# Mutating a minibinder against a phage tail terminator protein

Target, a phage tail terminator protein from Lactobacillaceae: MDFPERLVAEIRKLNLPIKTRIGNVGTDESAGFYPMPGGQVITEFMDGMKEQQLNYEYVIKSKDQDKAGDQLWAVSNFIEELDEIPSLDGSYDFEEITITSKPAQSQADEQGFFYWVVDFSAQIITYKKK

Starting binder, 72 residues: GREERLRAVVAYFAAGPSMGDLIVTFDGLDSDSQKLLIRLYKEARDADRNEHMRTYYANTIRQLEQMHADSQ

Folding the sequences together gives this model.
């Protein structure tokens, strides 16, 4: 299911200072998003079609708090307003993104990097494929 | 014991707290506890049939392994 790849392509259109990737942050200035638990199946059909909520967290690792905060709010506002994120292989249909936890900063690590996070949920319909 | 408490940590973070909170918790563990926590995350990954959850666990394991390696 190619939803993460389609979402990262949309986010990258913003040309933000710290490039977004799928997955956790690296050893230096970086940003990404990854799956989080706690989602739910809204409807499941006999043929394996599911309407469900998948939880994600978007993270920015940076020593520059202003840059990270500005980027986090830009990403948050952008993804909340997305109407379409079409699949390239037909594995899902997109319905909406909801921000489930507003942007917040975590504590710095021992090297002085701050981790700015926002949590979101994607409501999608997935299809059983061979 | 230690293993029981660290299993509770896995369950706690599987309920939704952020990666930043996990990083702080992990960084505060001694080396043996870090190794054990990583093993418990691998066990949780291998036991879960949900694809989204398996990806969550794999991503978390990768992060924790990098941190443990950096601390050696």
């Amino acid at each position: 299911m190619d939803f993460p790849e389609r979402l990262v392509a949309e986010i990258r259109k913003l040309n933000l200072p710290i490039k977004t990737r799928i997955g956790n942050v690296g050893t230096d200035e970086s940003a990404g998003f990854y799956p989080m638990p706690g989602g739910q199946v809204i409807t499941e059909f006999m043929d394996g079609m599911k309407e469900q909520q998948l939880n994600y967290e978007y993270v920015i690792k940076s020593k520059d708090q202003d840059k990270a905060g500005d980027q986090l709010w830009a990403v948050s506002n952008f993804i909340e307003e997305l109407d379409e994120i079409p699949s390239l292989d037909g594995s899902y249909d997109f319905e909406e993104i909801t921000i489930t936890s507003k942007p917040a900063q975590s504590q710095a690590d021992e090297q002085g990097f701050f981790y700015w996070v926002v949590d979101f949920s994607a409501q999608i319909i997935t299809y059983k494929k061979k | 014991g230690r293993e029981e408490r660290l299993r509770a940590v896995v369950a706690y973070f599987a309920a939704g707290p952020s990666m930043g909170d996990l990083i702080v918790t992990f960084d505060g563990l001694d080396s043996d506890s870090q190794k054990l926590l990583i093993r418990l995350y691998k066990e949780a990954r291998d036991a879960d049939r949900n694809e989204h959850m398996r990806t969550y666990y794999a991503n978390t394991i990768r992060q924790l392994e990098q941190m443990h390696a950096d601390s050696q």

The site combines target strands and loops. From binder helix 2, Met19 rests on target Tyr34 and Ile23 on target Tyr115, while Asp27 sits near the like-charged target Glu110. Binder helix 4 covers target Pro35, Met36 and Pro37 and reaches target Asn24.

All structures and binding changes here are computed, and none is confirmed by measurement. Each round mutates the baseline, the best binder so far. Residues belong to the binder unless marked as the target's.

## Helix 2 and the target strands

Round 1 puts alanine in place of Gly20, which grazes target Ser106, and isoleucine in place of Thr25, which has no lasting contact. In silico, affinity improves greatly, and both mutations enter the baseline. Ala20 settles against target Tyr115, Ser18 gains a hydrogen bond to target Glu57, and Ile25 stays off the interface. Alanine plausibly adds packing and steadies the helix, though its effect is not isolated.

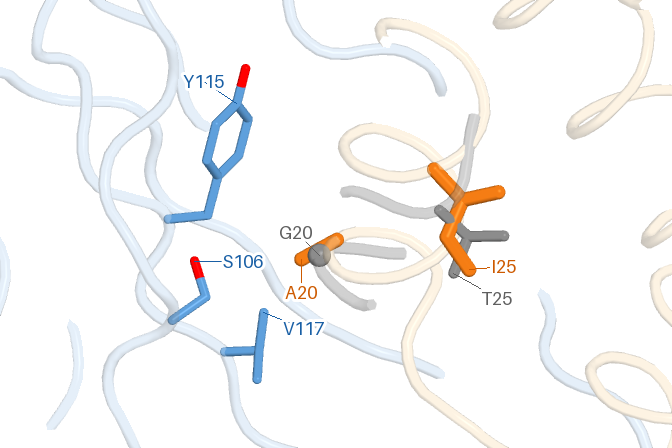
Ala20 and Ile25 with target Ser106, Tyr115 and Val117; old side chains are gray, new ones orange and target residues blue. Dashes in these pictures mark polar contacts in a single prediction; the discussion ignores those that don't recur across predictions.

## Helix 4 and the binder loops

Round 2 tries glutamate in place of Asp27, near target Glu110, and tryptophan in place of Tyr56, which covers target Pro35 through Pro37. Incorporating them is predicted to reduce affinity sharply, so the baseline stays. No reliable bound arrangement emerges. The larger ring may crowd the prolines, and glutamate retains the negative charge.

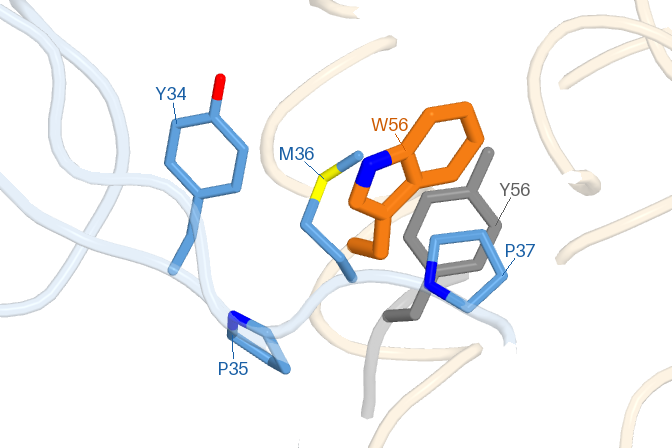
Tryptophan in place of Tyr56, with target Tyr34 through Pro37.

Round 3 examines lysine in place of loop residue Gly16, alanine in place of Gln63 and asparagine in place of Asp70. Gly16 brushes target Met36 and Pro37, Gln63 leans on target Asn24, and Asp70 skims target Thr27. Modelled binding is greatly diminished, and the set is dropped. The binder cannot be placed reliably, perhaps for want of glycine's flexibility or glutamine's reach.

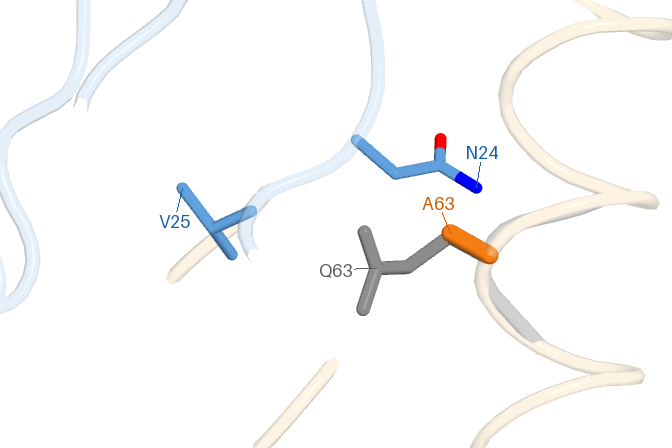
Alanine in place of Gln63, overlaid on the earlier pose, with target Asn24 and Val25.

Round 4 sets glycine in place of Ala14 in helix 1 and arginine in place of Met53. Both old residues meet target Pro37, Ala14 only faintly. Think of the pair as a large predicted downgrade, and it is not kept. The complex is uncertain. Glycine may loosen the helix, and arginine may suit a nonpolar proline poorly.

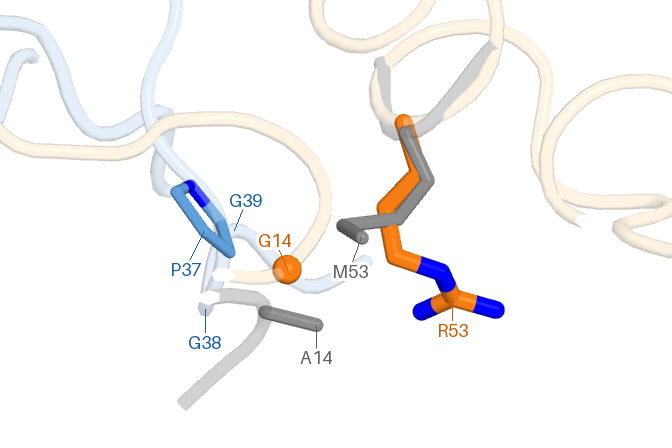
Arg53 and Gly14, overlaid on the earlier pose, with target Pro37 through Gly39.

Round 5 puts glutamate in place of Gly16, beside target Met36 and Pro37, and asparagine in place of His52. The histidine lies against target Pro35, Leu54 and Tyr56 and hydrogen-bonds to the target backbone at Met36 and Asn55. Computed affinity declines steeply, and the baseline holds. Without a dependable structure, neither mutation can be singled out.

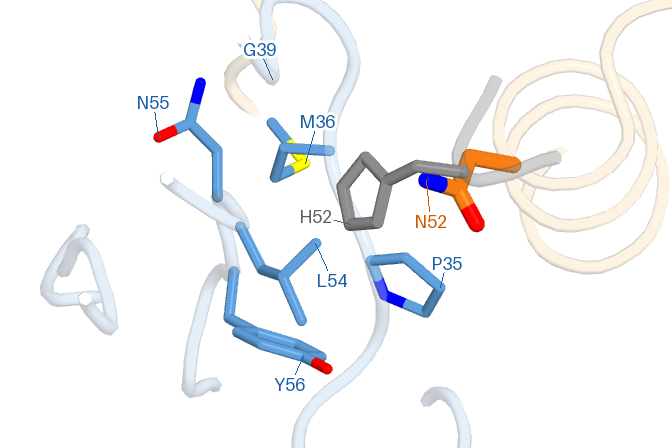
Asparagine in place of His52, with target Pro35, Met36, Leu54 and Asn55.

Round 6 tries methionine in place of Ala14, isoleucine in place of Gly16 and glutamine in place of His52, all bordering the target's Pro35 to Pro37 stretch. Incorporating them is expected to cut affinity heavily, and none is retained. The placement is again unresolved. Every Gly16 replacement so far accompanies a loss, suggesting that the loop needs glycine's backbone freedom.

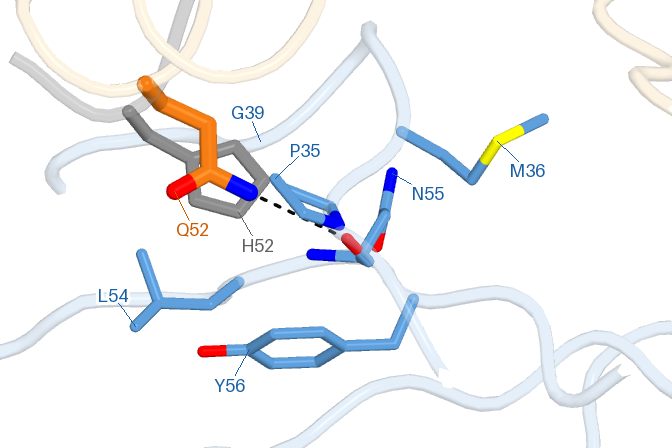
Glutamine in place of His52, with target Pro35, Met36, Leu54 and Asn55.

Round 7 examines threonine in place of Arg49, a loop residue without stable contacts, and asparagine in place of His52, against target Pro35, Leu54 and Tyr56. Predicted binding is enhanced, and both carry forward.

Asn52 only brushes target Gly39, Gln40, Gln52 and Leu54. Val24 now meets target Tyr115, Asn59 target Pro35 and Asp70 target Thr27, while Tyr56 leaves target Pro35. The smaller residue may let the binder reseat. This points to Glu16 as the likelier problem in round 5, although Thr49 could be compensating here.

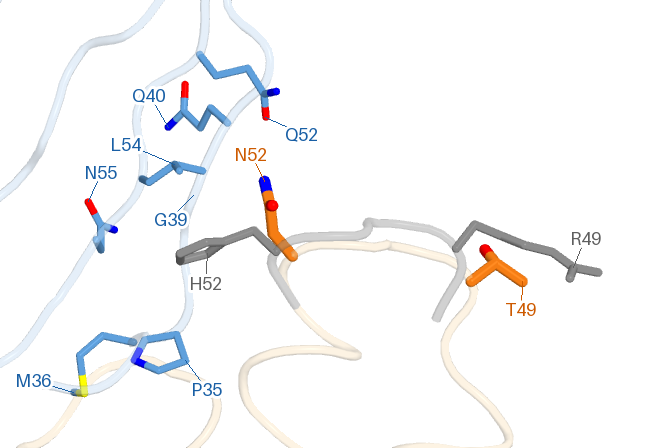
Asn52 and Thr49, with target Gly39, Gln40, Gln52 and Leu54.

## Around target Glu57, Tyr115 and Ser106

Round 8 sets valine in place of Ala14, which grazes target Pro37, and glutamine in place of Ser18, which hydrogen-bonds to target Glu57. This amounts to a major downgrade in modelled binding and is discarded. No trustworthy complex results. Glutamine may be too long for serine's bond, and branched valine may strain helix 1.

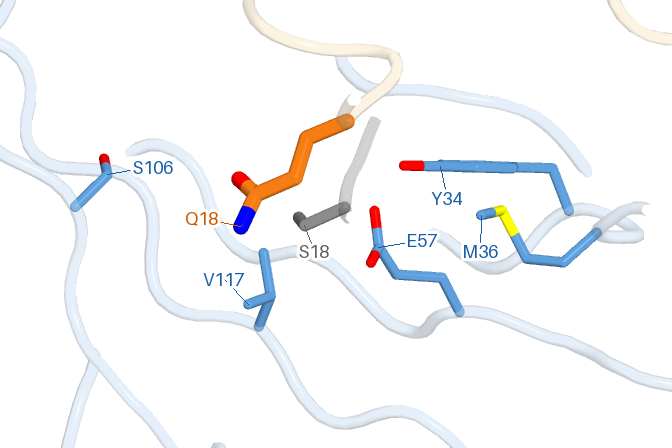
Glutamine in place of Ser18, with target Tyr34, Met36 and Glu57.

Round 9 puts isoleucine in place of Asp21, which skims target Ser106, and arginine in place of Asp70, against target Thr27. In silico, affinity falls far below the baseline, which stands. Ile21 finds no lasting partner, and Arg70 still meets target Thr27. These contacts do not explain so large a drop.

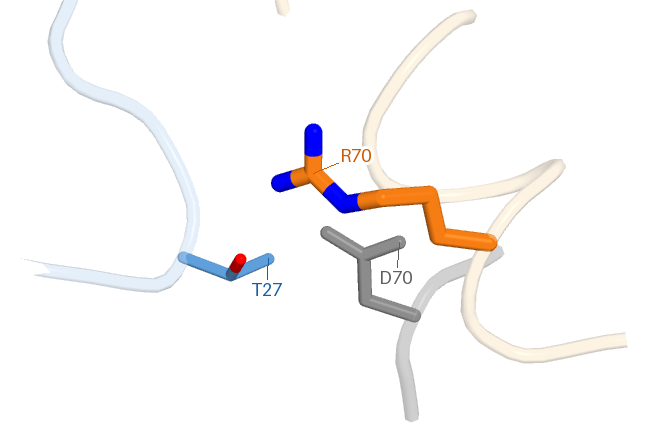
Arginine in place of Asp70, with target Thr27.

Round 10 tries isoleucine in place of Val24, glutamate in place of Asn52 and methionine in place of Tyr56. Val24 rests on target Tyr115, Asn52 brushes the patch around target Gln52, and Tyr56 covers target Met36 and Pro37. Incorporating all three is predicted to reduce affinity severely, so none stays. The bound arrangement is unclear; extra bulk, a new charge or the lost ring could each contribute.

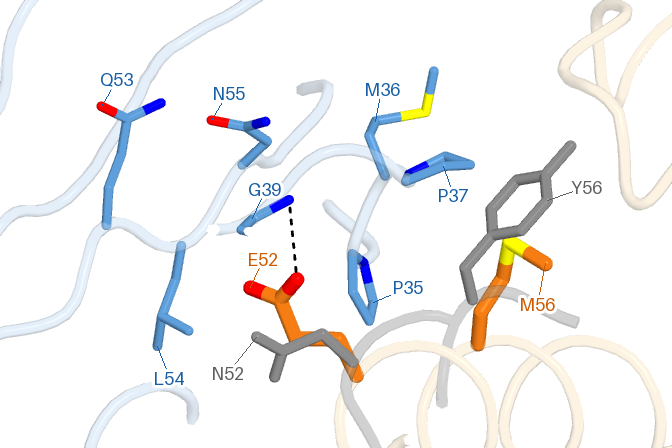
Glu52 and Met56, with target Pro35 through Pro37, Gly39 and Leu54.

Round 11 examines tyrosine in place of Asp21 and asparagine in place of Gly28, which lightly touch target Ser106 and Glu110 respectively. Computed binding is much diminished, and the baseline remains. Tyr21 presses against target Ser106, Asn28 has no regular contact, and Ile23 leaves target Tyr115. Asp27 also moves away from target Asp109 and Glu110. Helix 2 may shift, losing more in packing than it gains from eased repulsion.

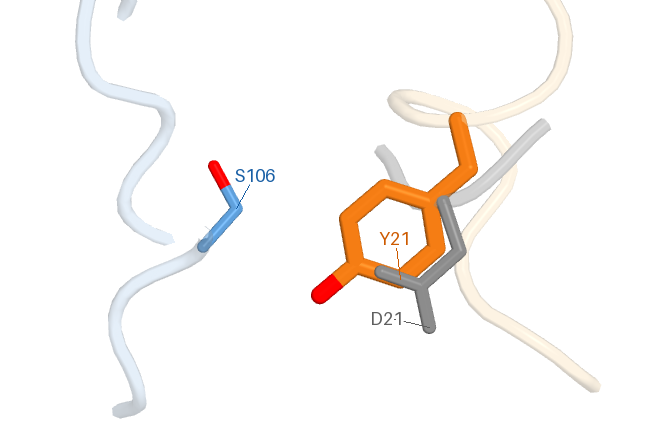
Tyrosine in place of Asp21, with target Ser106.

Round 12 sets proline in place of Met19, glycine in place of Ala20 and phenylalanine in place of Tyr56. Met19 lies on target Tyr34 and bonds through its backbone to target Glu57, Ala20 meets target Tyr115, and Tyr56 covers target Met36 and Pro37. Think of these as a steep predicted downgrade, left behind. No credible placement appears. Proline lacks a backbone amide hydrogen and glycine lacks alanine's methyl, so both could weaken helix 2's hold.

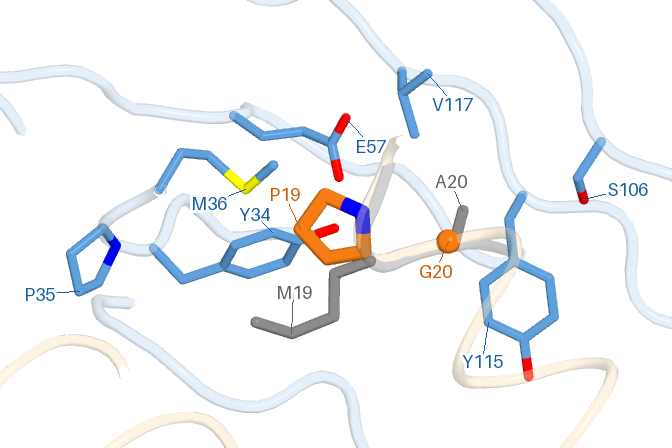
Pro19 and Gly20, overlaid on the earlier pose, with target Tyr34, Glu57 and Tyr115.

## From target Asn24 to Pro37

Round 13 puts aspartate in place of Asn50, a loop residue off the interface, and glutamate in place of Asp70, against target Thr27. In silico, affinity is about on par with the baseline, which is kept. Asp50 remains unengaged, Glu70 preserves the contact, and Gln66 gains a hydrogen bond to the backbone of target Val25. Position 70 seems to accept either acid.

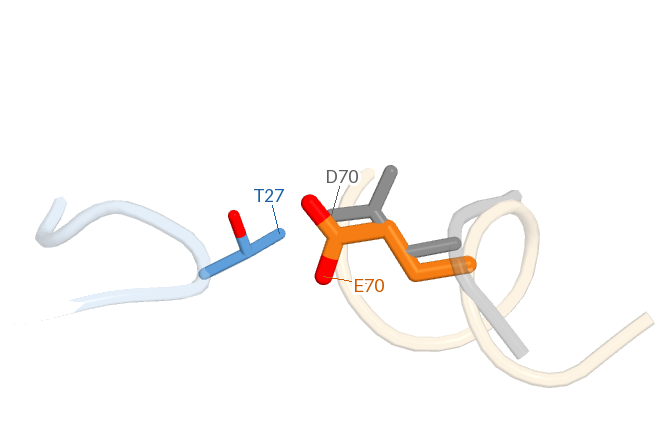
Glutamate in place of Asp70, with target Thr27.

Round 14 tries glycine in place of Phe13, which grazes target Pro37, and asparagine in place of Asp70, on target Thr27. Incorporating both is expected to lower affinity greatly, and they are dropped. The complex is poorly defined. Removing the ring from helix 1 may undermine the fold, but the charge could also matter, since every variant lacking an acid at 70 fares badly.

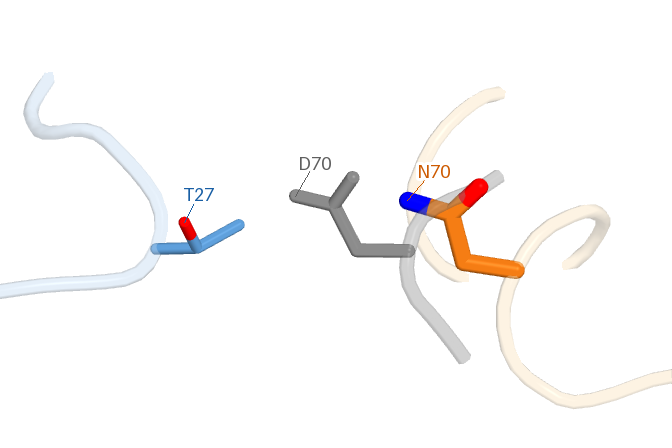
Asparagine in place of Asp70, with target Thr27.

Round 15 examines glutamine in place of Pro17, leucine in place of Met19 and phenylalanine in place of Met53. Pro17 brushes target Met36, Met19 engages target Tyr34 and Glu57, and Met53 rests on target Pro37. Predicted binding is strongly diminished, and the baseline holds.

The new residues keep those contacts, Phe53 adds target Gly38, and Asn52 bonds to the backbone of target Gly39. However, Ile23 loses target Tyr115 and Asp70 loses target Thr27, while Asp27 moves from target Asp109. The local gains may tilt the binder off its more distant contacts.

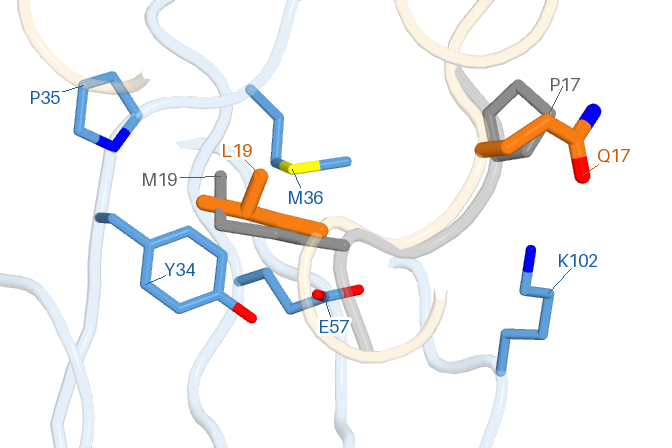
Leu19 and Gln17, with target Tyr34, Met36 and Glu57.

Round 16 sets glycine in place of Pro17, glutamate in place of Asp48 and serine in place of Asn59. Pro17 skims target Met36, loop residue Asp48 has no persistent contact, and Asn59 lies on target Pro35. Think of the trio as a predicted upgrade, and it joins the baseline.

Their own contacts are unchanged, but hydrogen bonds appear from the Ala20 backbone to target Glu57, the Arg62 backbone to target Asn24, and Gln63 to target Tyr34. A freer loop and a smaller residue at 59 may allow closer seating, though no mutation is isolated.

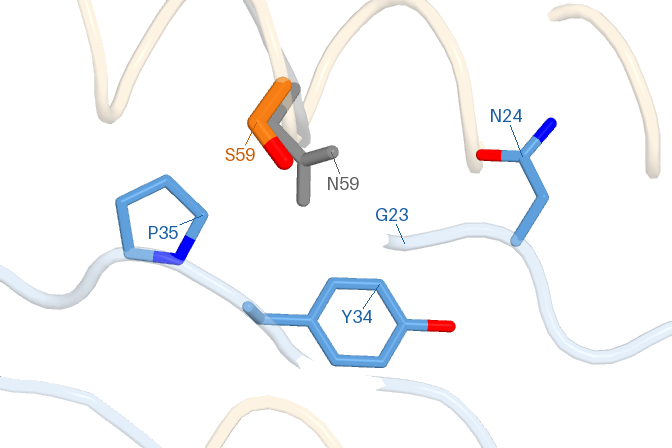
Serine in place of Asn59, with target Asn24, Tyr34 and Pro35.

## The whole interface

The round 16 design is the best overall and is predicted to bind far better than the start. It carries Gly17, Ala20, Ile25, Glu48, Thr49, Asn52 and Ser59.

Final binder: GREERLRAVVAYFAAGGSMADLIVIFDGLDSDSQKLLIRLYKEARDAETNENMRTYYASTIRQLEQMHADSQ

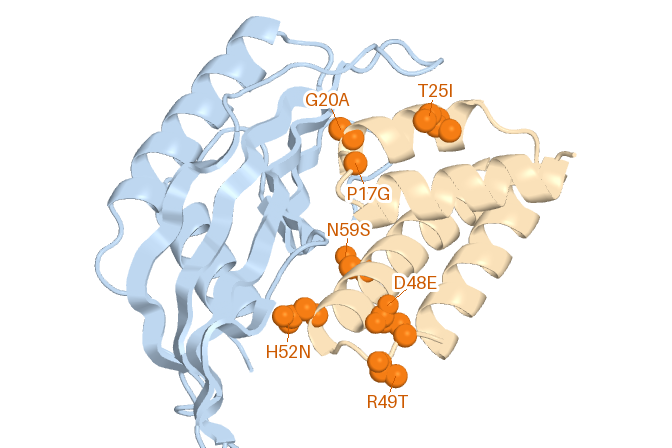
The final complex, with the target pale blue, the binder pale orange and mutated side chains as orange spheres.

The predictions favor a nonpolar face on helix 2, with Met19 on target Tyr34 and Ala20, Ile23 and Val24 around target Tyr115. Beside it, target Glu57 takes hydrogen bonds from the short Ser18 side chain and the backbone at 19 and 20.

On helix 4, they favor Met53 and aromatic Tyr56 over target Pro37, and small Thr55 and Ser59 against target Pro35. Neutral amides supply hydrogen bonds, Asn52 with target Gln52, and Gln63 and Gln66 around target Asn24. An acid at 70 rests on target Thr27.

They disfavor variants that replace Phe13, Ala14 or Gly16, lengthen Ser18, put bulky residues at 21, exchange Met19, Met53 or Tyr56, or pull Ile23 off target Tyr115. These mutations all come in combinations, so each individual warning is an inference.